The target is an Lrp/AsnC family transcriptional regulator from Alphaproteobacteria.

Target sequence: MNDWRLDLIDLQILDHLQRNARISNNELARAVGLSPSPCSRRVQELEASGAITSFNAMVNPRALNLKVTVFITVKVERQLDDKEFEAAVVNFPEVMDCYYLSGSADYILRVVLSDLDEYNTFLSEKLGTIPGVRNITSSFALKQVLGRTSLPIPWPKEGS

Starting minibinder: GDEDIKKLSKKLMDEILRDLQKVMDLMEEKAPEDPEIVEKYEKALGKMQIKWNPDPSEEQIKNAKKFIKQLKKIKKELEQ

Co-folded model of the target and the binder:
Amino acid sequence: MNDWRLDLIDLQILDHLQRNARISNNELARAVGLSPSPCSRRVQELEASGAITSFNAMVNPRALNLKVTVFITVKVERQLDDKEFEAAVVNFPEVMDCYYLSGSADYILRVVLSDLDEYNTFLSEKLGTIPGVRNITSSFALKQVLGRTSLPIPWPKEGS
Amino acid sequence: GDEDIKKLSKKLMDEILRDLQKVMDLMEEKAPEDPEIVEKYEKALGKMQIKWNPDPSEEQIKNAKKFIKQLKKIKKELEQ
């Protein structure tokens, strides 16, 4: 498994890239106190190690007419294979997150859709057809209070 | 199980989703003009969950009818 040992410079690089992945290598190098070549090498190493998973744009869902976010909890009947549900869900592009939970529900999904007609179709034709699925409970997001994308950086107290 | 219960449950679900969509659209329209009335109905909707089971029960039918009544009341109040 990966054993990331990130120094202060690596943390500064991650902090800048999380806020603006379009920052030029020259600007990034300047911001973290490196020449451009060592800066580029560190970014490549962070990518190769998997500390940086990808570089992606953040798209406003409304621009794509994705007006509905719903959180769905699911209880799956415990007769056989607990991996069958997971295998089905990974094929649904509407599902943004799926977590196996502690507690009474087995899974929670965050699902993004254009409207409630699509929700009904997703429920009846995709989620509800998975063998062993019981007790689907849906909660529609009415207000997004916070949508944070940058992870908190564990700055060292010393060594600044 | 009962096929009549399944058919009624689907019909009520379609109605719930249609009314909920209209309520959410009306709340979005009203938000700039009257944020306090929108907050009131956000709290009312926050108590709502949509439940689905492949084998619906008489209790689920009763709850669905209750939700429809609540949604229609909210819709009427938002339309005024």
């Amino acid at each position: 498994m990966n054993d990331w040992r990130l120094d202060l410079i690596d943390l500064q690089i991650l902090d800048h890239l999380q806020r603006n992945a379009r920052i030029s290598n020259n600007e990034l190098a300047r911001a973290v106190g490196l020449s451009p070549s060592p800066c580029s090498r560190r970014v490549q190493e962070l990518e190769a190690s998997g500390a940086i998973t990808s570089f992606n744009a953040m798209v406003n869902p409304r621009a794509l007419n994705l007006k509905v976010t719903v959180f769905i909890t699911v209880k799956v009947e415990r007769q056989l294979d607990d991996k069958e549900f997971e295998a089905a869900v990974v094929n649904f592009p509407e599902v943004m997150d799926c977590y196996y939970l502690s507690g009474s529900a087995d899974y929670i999904l965050r699902v993004v859709l254009s409207d409630l007609d699509e929700y009904n179709t997703f429920l009846s034709e995709k989620l509800g057809t998975i063998p062993g699925v019981r007790n689907i409970t849906s909660s529609f997001a009415l207000k997004q209070v916070l949508g944070r994308t940058s992870l908190p950086i564990p700055w060292p107290k010393e060594g600044s | 199980g009962d096929e009549d219960i399944k058919k009624l449950s689907k019909k009520l679900m379609d109605e719930i989703l249609r009314d909920l969509q209209k309520v959410m659209d009306l709340m979005e329209e009203k938000a700039p003009e009257d944020p306090e009335i929108v907050e009131k109905y956000e709290k009312a909707l926050g108590k709502m969950q949509i439940k689905w089971n492949p084998d619906p029960s008489e209790e689920q039918i009763k709850n669905a009818k209750k939700f429809i009544k609540q949604l229609k009341k909210i819709k009427k109040e938002l339309e005024q």

Every structure and outcome here is a computational prediction, and none has been measured at the bench.

## Candidate 1: positions 28 and 54

Glu28→Gln and Pro54→Trp, made on the starting binder, are predicted to weaken binding. Glu28, on helix 1, forms a salt bridge with target Arg62, which the neutral amide gives up. In the loop after the binder's strand, tryptophan trades proline's contact with target Arg134 for packing against Gly128 and Ile136. Either loss could matter, and the starting design remains the running best.

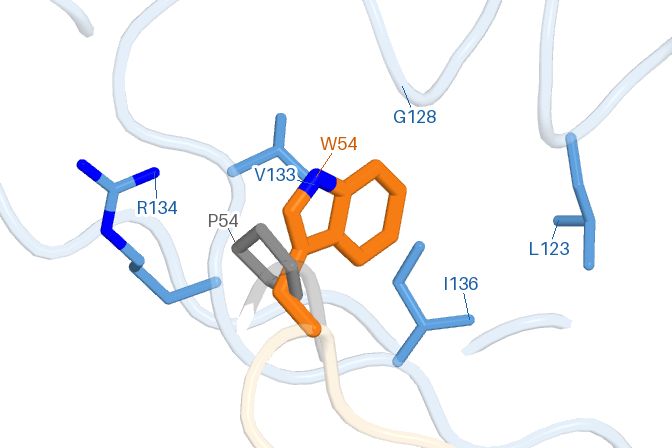
Pro54→Trp, with the old side chain gray, the new one orange, and target residues including Gly128, Arg134 and Ile136 blue. Each close-up shows one of several predicted models, with close polar atoms joined by dashes; the description keeps to bonds found in a majority of the models.

## Candidate 2: positions 21, 53 and 54

With Gln21→Met, Asn53→Asp and Pro54→Thr, predicted affinity is lower. Gln21, on helix 1, hydrogen-bonds to the backbone of target Leu116; methionine cannot, and lies against target Val68 and Phe140 instead. On the binder's strand, Asp53 loses the hydrogen bond to target Asn135, while Thr54 only grazes the surface. The binder shifts, perhaps because those polar contacts help fix its position.

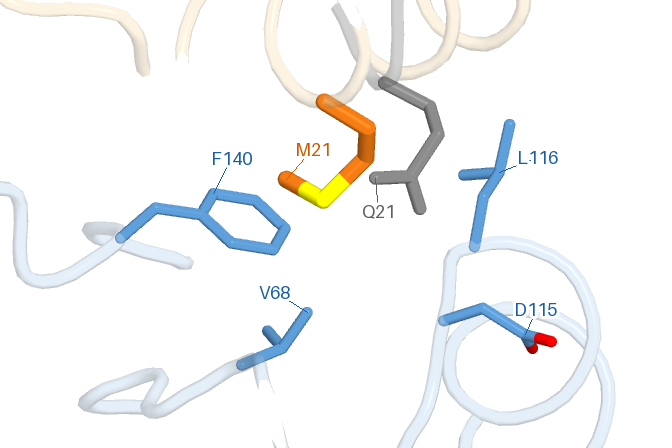
Gln21→Met beside target Val68, Leu116 and Phe140.

## Candidate 3: positions 50 and 51

Ile50→His with Lys51→Leu is predicted to be deleterious. Binder Ile50 pairs backbone to backbone with target Ser138 and rests on Phe140, while binder Lys51 lies against target Thr137. Neither replacement holds a steady contact. The binder moves, and farther along its strand the hydrogen bonds to target Ile136 and Asn135 disappear. New packing from the helices apparently cannot make up for the lost strand pairing.

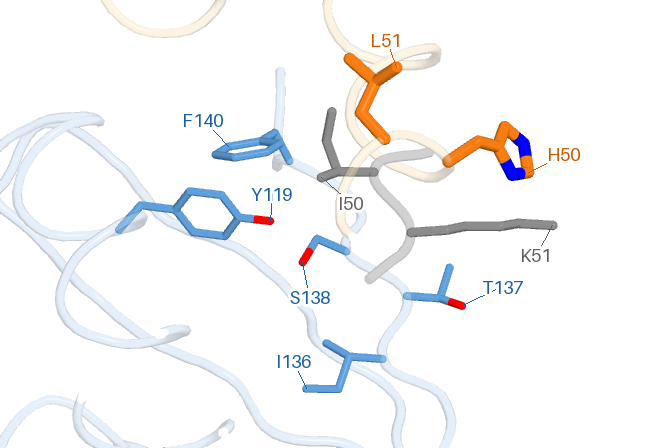
Ile50→His and Lys51→Leu near target Thr137, Ser138 and Phe140.

## Candidate 4: positions 10, 51 and 54

Lys10→Arg, Lys51→Glu and Pro54→Ala are predicted to strengthen binding. On helix 1, Arg10 hydrogen-bonds to target Asn120, where lysine has no lasting contact. Glu51 exchanges packing on target Thr137 for a hydrogen bond to Asn135. Ala54 still lies against target Arg134 and adds a backbone hydrogen bond with it, plausibly because alanine has the amide hydrogen that proline lacks. Binder Trp52 also picks up target Val133.

The credit cannot be divided among the three changes, and all pass into the new running best.

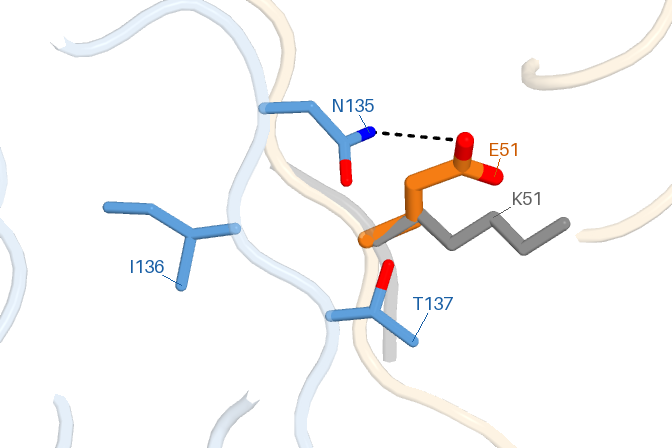
Lys51→Glu alongside target Asn135, Ile136 and Thr137.

## Candidate 5: positions 34 and 51

The candidate carrying Asp34→Lys and Glu51→Gly is predicted to bind worse than the running best. Binder position 34 is in a loop and makes no steady contact with either side chain, so suspicion falls on the strand. Glycine removes the hydrogen bond to target Asn135, and its flexibility may explain why Trp52 and Ala54 lose their packing on target Val133 and Arg134, respectively.

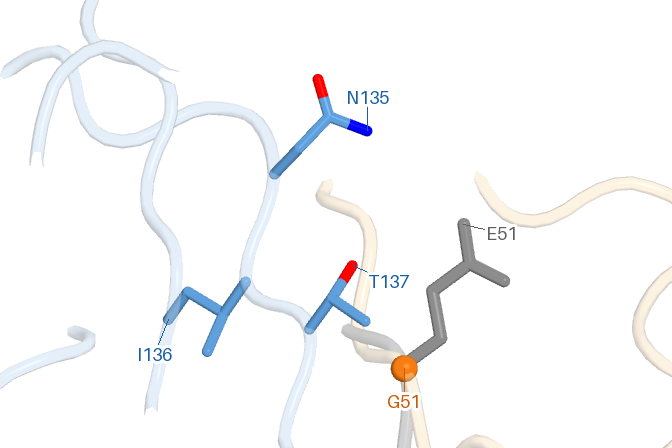
Glu51→Gly opposite target Asn135, Ile136 and Thr137.

## Candidate 6: positions 42 and 54

Glu42→Leu and Ala54→Leu are predicted to diminish binding sharply. On helix 2, Leu42 turns a glancing contact with target Leu142 into real packing. Leu54, however, loses both of alanine's interactions with target Arg134, and the strand's hydrogen bonds to target Ser138 and Asn135 (from Glu51) go too. A bulky residue at 54 may fit poorly where the strands meet, which would agree with the earlier tryptophan.

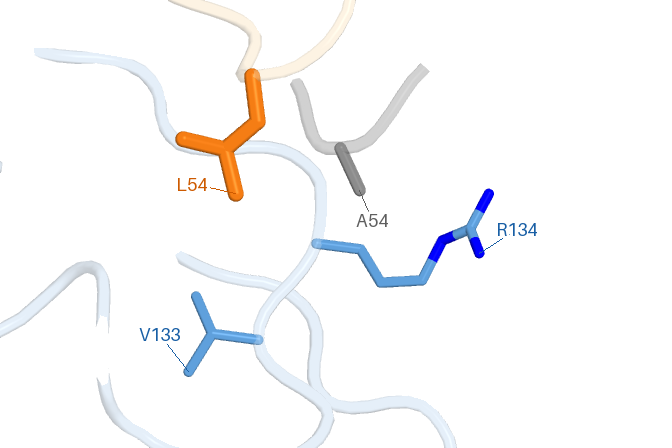
Ala54→Leu next to target Val133 and Arg134.

## Candidate 7: positions 49 and 50

Predicted affinity is higher with Gln49→Glu and Ile50→Val, and both join the running best. Glu49, just before the strand, stays against target Thr137 but drops glutamine's hydrogen bond to Ser139. Val50, like isoleucine, packs against target Tyr119 and Phe140 and pairs with the Ser138 backbone. Valine keeps the β-branched shape that suits a strand, but the contacts do not explain the gain.

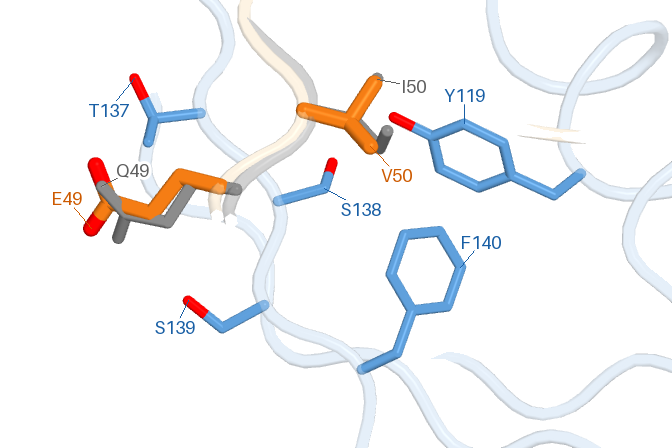
Ile50→Val and Gln49→Glu with target Tyr119 and Thr137 through Phe140.

## Candidate 8: positions 53 and 63

Asn53→Ala together with Asn63→Gly is predicted to weaken binding. Alanine has no side-chain amide to bond with target Asn135, and binder Glu51 lets go of that residue as well. The salt bridge from binder Glu39 to target Lys143 and the packing of binder Met13 on target Leu123 also vanish. Position 63 has no steady target contact, though a glycine there could destabilize helix 3.

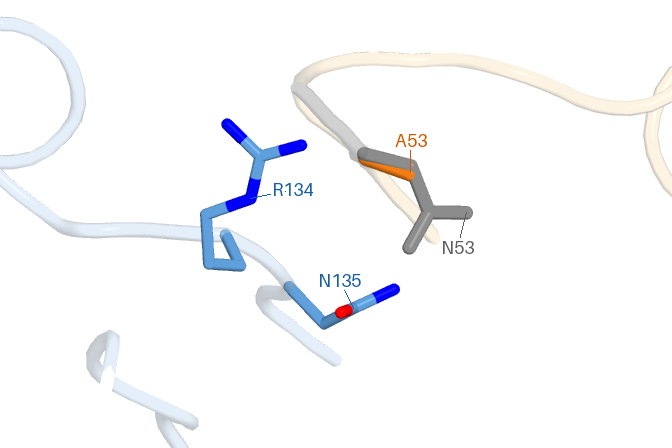
Asn53→Ala facing target Arg134 and Asn135.

## Candidate 9: positions 20, 53 and 73

Leu20→Phe, Asn53→Ala and Lys73→Glu lower the predicted affinity. On helix 1, phenylalanine keeps leucine's contacts with target Leu116 and Phe140 and reaches Leu142 too. Position 73, on helix 3, stays out of the interface. Ala53 again forfeits the hydrogen bond to target Asn135, which makes it the likeliest culprit, although it is never tested alone.

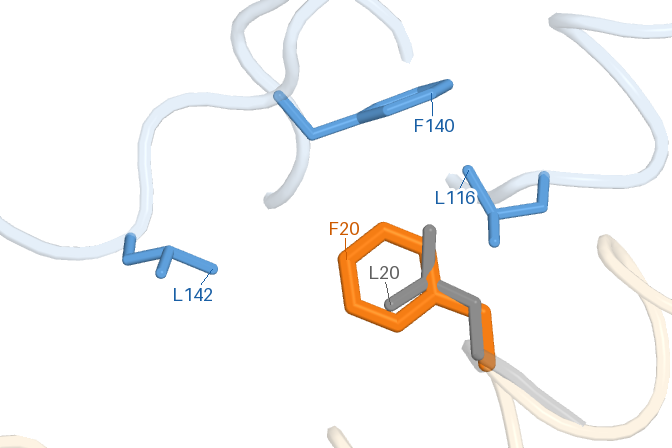
Leu20→Phe among target Leu116, Phe140 and Leu142.

## Candidate 10: positions 20, 24 and 49

With Leu20→Ile, Met24→Ile and Glu49→Met, the binder is predicted to bind far worse. Met49 lies on target Thr137 just as glutamate does, so the visible losses are on helix 1. Ile20 no longer reaches target Phe140, Ile24 loses methionine's faint contacts, and binder Leu17 comes off target Leu116. Two β-branched residues one turn apart may suit this helical face poorly.

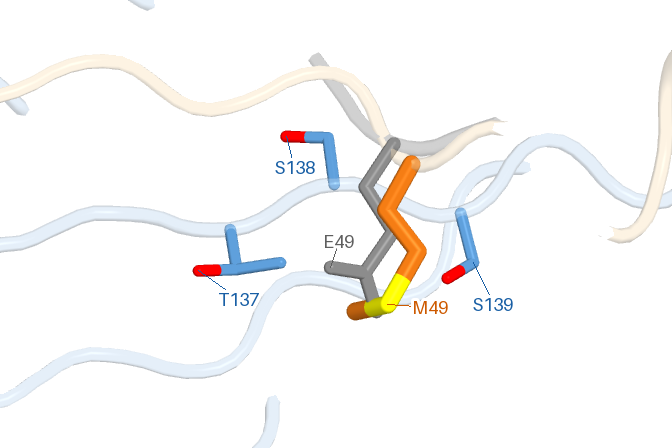
Glu49→Met by target Thr137, Ser138 and Ser139.

## Candidate 11: positions 17 and 49

Leu17→Met and Glu49→Arg are predicted to be strongly deleterious. The local contacts hardly show why: Met17 keeps leucine's partners, target Leu116, Tyr119, Asn120 and Phe140, and Arg49 even adds a hydrogen bond to target Ser139. The losses lie elsewhere, as binder Met13, Glu39 and Glu51 release target Leu123, Lys143 and Asn135, respectively. Taken with candidate 7, this suggests that a bond to Ser139 is a poor guide to predicted affinity.

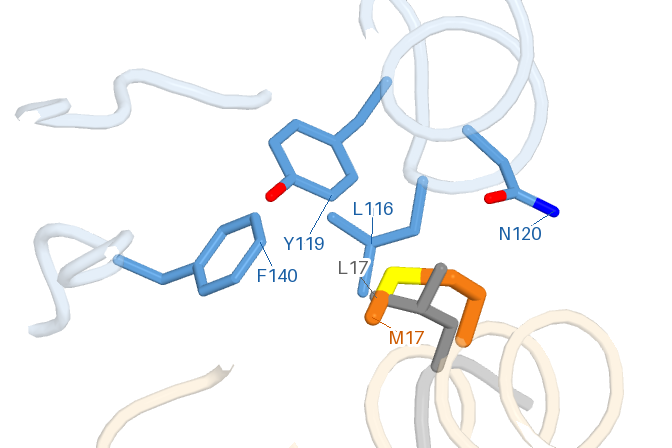
Leu17→Met surrounded by target Leu116, Tyr119, Asn120 and Phe140.

## Candidate 12: positions 17, 50 and 52

Predicted affinity is much lower with Leu17→Val, Val50→Trp and Trp52→Ile. The binder cannot be placed reliably, so only the old contacts are informative. Its Leu17 and Val50 converge on target Tyr119 and Phe140, and its Trp52 covers target Leu123, Val133 and Ile136. All three replacements are hydrophobic, so the trouble is probably shape, with two side chains shrinking and the third growing considerably.

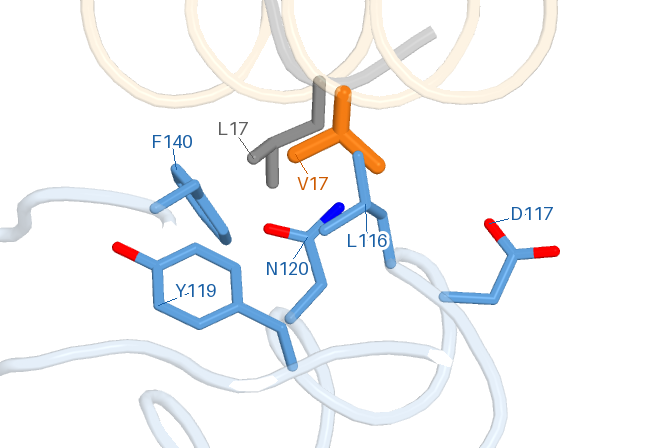
Leu17→Val with target Leu116, Tyr119, Asn120 and Phe140.

## Candidate 13: positions 14, 17 and 51

Asp14→Leu, Leu17→Gln and Glu51→Gln are predicted to weaken binding greatly, and no trustworthy arrangement of the complex emerges. Leucine cannot reproduce the hydrogen bond from Asp14 to target Asn120, and Gln17 brings a polar amide to a largely hydrophobic patch. Gln51 could in principle still bond to target Asn135, so the helix 1 changes seem the more disruptive.

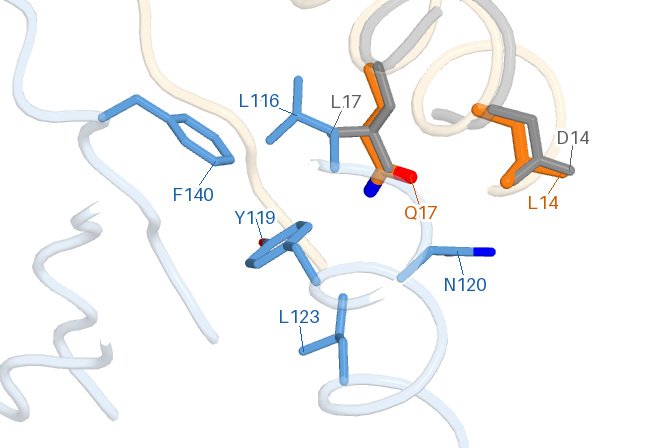
Leu17→Gln and Asp14→Leu with target Leu116, Tyr119, Asn120 and Phe140.

## Candidate 14: positions 21 and 39

Gln21→Arg plus Glu39→Thr gives a far lower predicted affinity. Arg21 still touches target Leu116 and gains a salt bridge with Asp117, but it gives up glutamine's hydrogen bond to the Leu116 backbone. On helix 2, the short, neutral Thr39 loses the salt bridge to target Lys143. Binder Leu17 also slips off target Leu116. The new ion pair appears to be poor compensation for these losses.

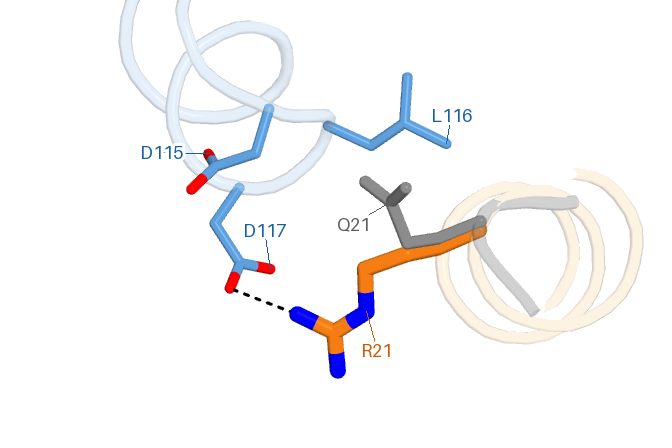
Gln21→Arg near target Asp115, Leu116 and Asp117.

## Candidate 15: positions 20, 21 and 49

Leu20→Tyr, Gln21→Phe and Glu49→Asp are predicted to diminish binding severely, leaving the binder's placement uncertain. In the running best, Leu20 and Gln21 both sit against target Leu116. Adjacent aromatic rings may crowd that spot, and phenylalanine's side chain cannot hydrogen-bond to the target backbone. The shorter Asp49 might also reach target Thr137 less easily.

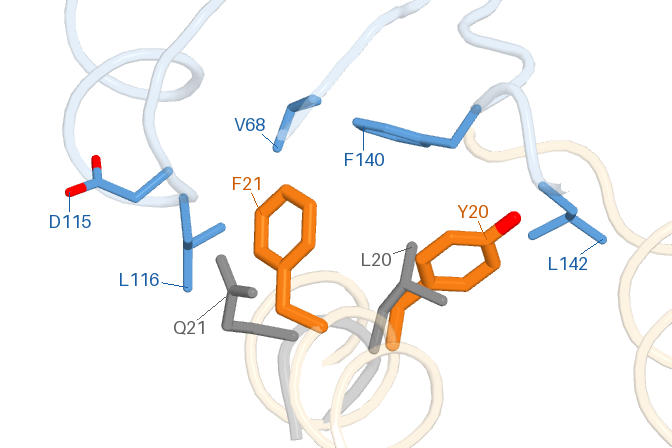
Gln21→Phe and Leu20→Tyr with target Val68, Leu116, Phe140 and Leu142.

## Candidate 16: positions 17, 24 and 54

The candidate with Leu17→Trp, Met24→Phe and Ala54→Glu is predicted to bind much worse, again without a dependable model of the complex. Tryptophan may be too large for leucine's place among target Leu116, Tyr119 and Phe140. Phe24 puts a rigid ring where methionine only brushes the target. Glu54 might look like a partner for target Arg134, but there is no evidence that the pair forms.

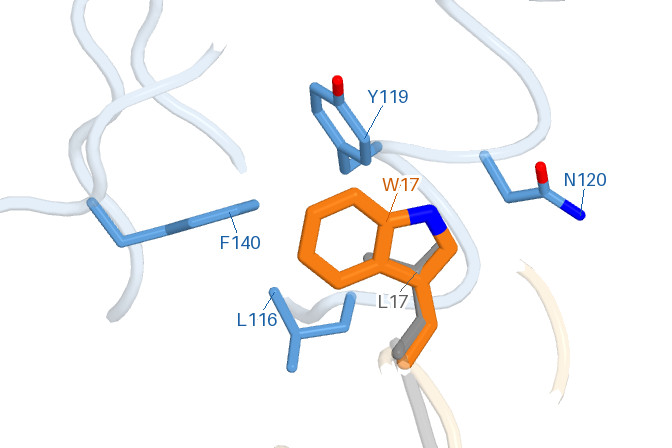
Leu17→Trp with target Leu116, Tyr119, Asn120 and Phe140.

## The overall best and what the target wants

The best design is candidate 7, which carries Lys10→Arg, Gln49→Glu, Ile50→Val, Lys51→Glu and Pro54→Ala. It is predicted to bind far better than the start, and its interface is modelled with confidence.

Final sequence: GDEDIKKLSRKLMDEILRDLQKVMDLMEEKAPEDPEIVEKYEKALGKMEVEWNADPSEEQIKNAKKFIKQLKKIKKELEQ

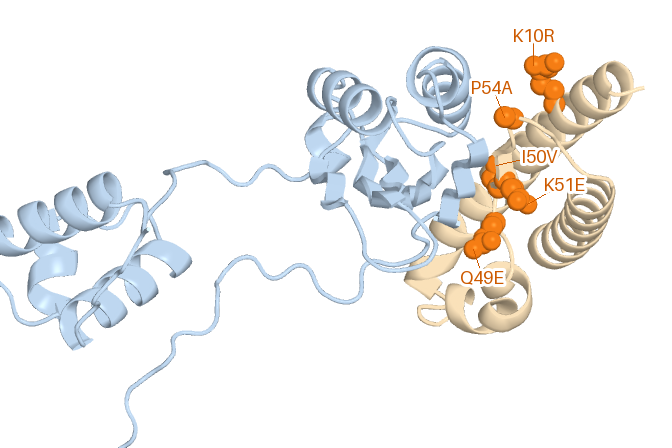
The final complex, with the target pale blue, the binder pale orange, and side chains that differ from the start as orange spheres.

The predictions favor a binder that pairs a short strand with target residues Arg134 to Ser138, using the backbone at binder positions 50, 52 and 54. The preferred side chains are a compact, β-branched valine at 50, a broad tryptophan at 52, and a small alanine with a free backbone amide at 54. Between them, Glu51 and Asn53 offer hydrogen bonds to target Asn135.

On helix 1, the predictions favor leucines at 17 and 20 against target Leu116 and Phe140, with Met13 on target Leu123. Polar residues frame this patch: Asp14 bonds to target Asn120, and Gln21 to the backbone of target Leu116. Arg10 is retained, but its hydrogen bond is not among the final contacts. Farther out, binder Val38 and Leu45 cover target Leu142, while the acidic Glu28 and Glu39 meet target Arg62 and Lys143.

Since every candidate combines changes, the cautions for single positions are inferences. The predictions disfavor resizing binder Leu17 or making it polar, replacing Gln21, putting glycine in the strand or bulk at 54, and removing the partners of target Asn135, Arg62 or Lys143. New contacts gained at the cost of strand pairing or the fit around target Leu116 consistently come with lower predicted affinity.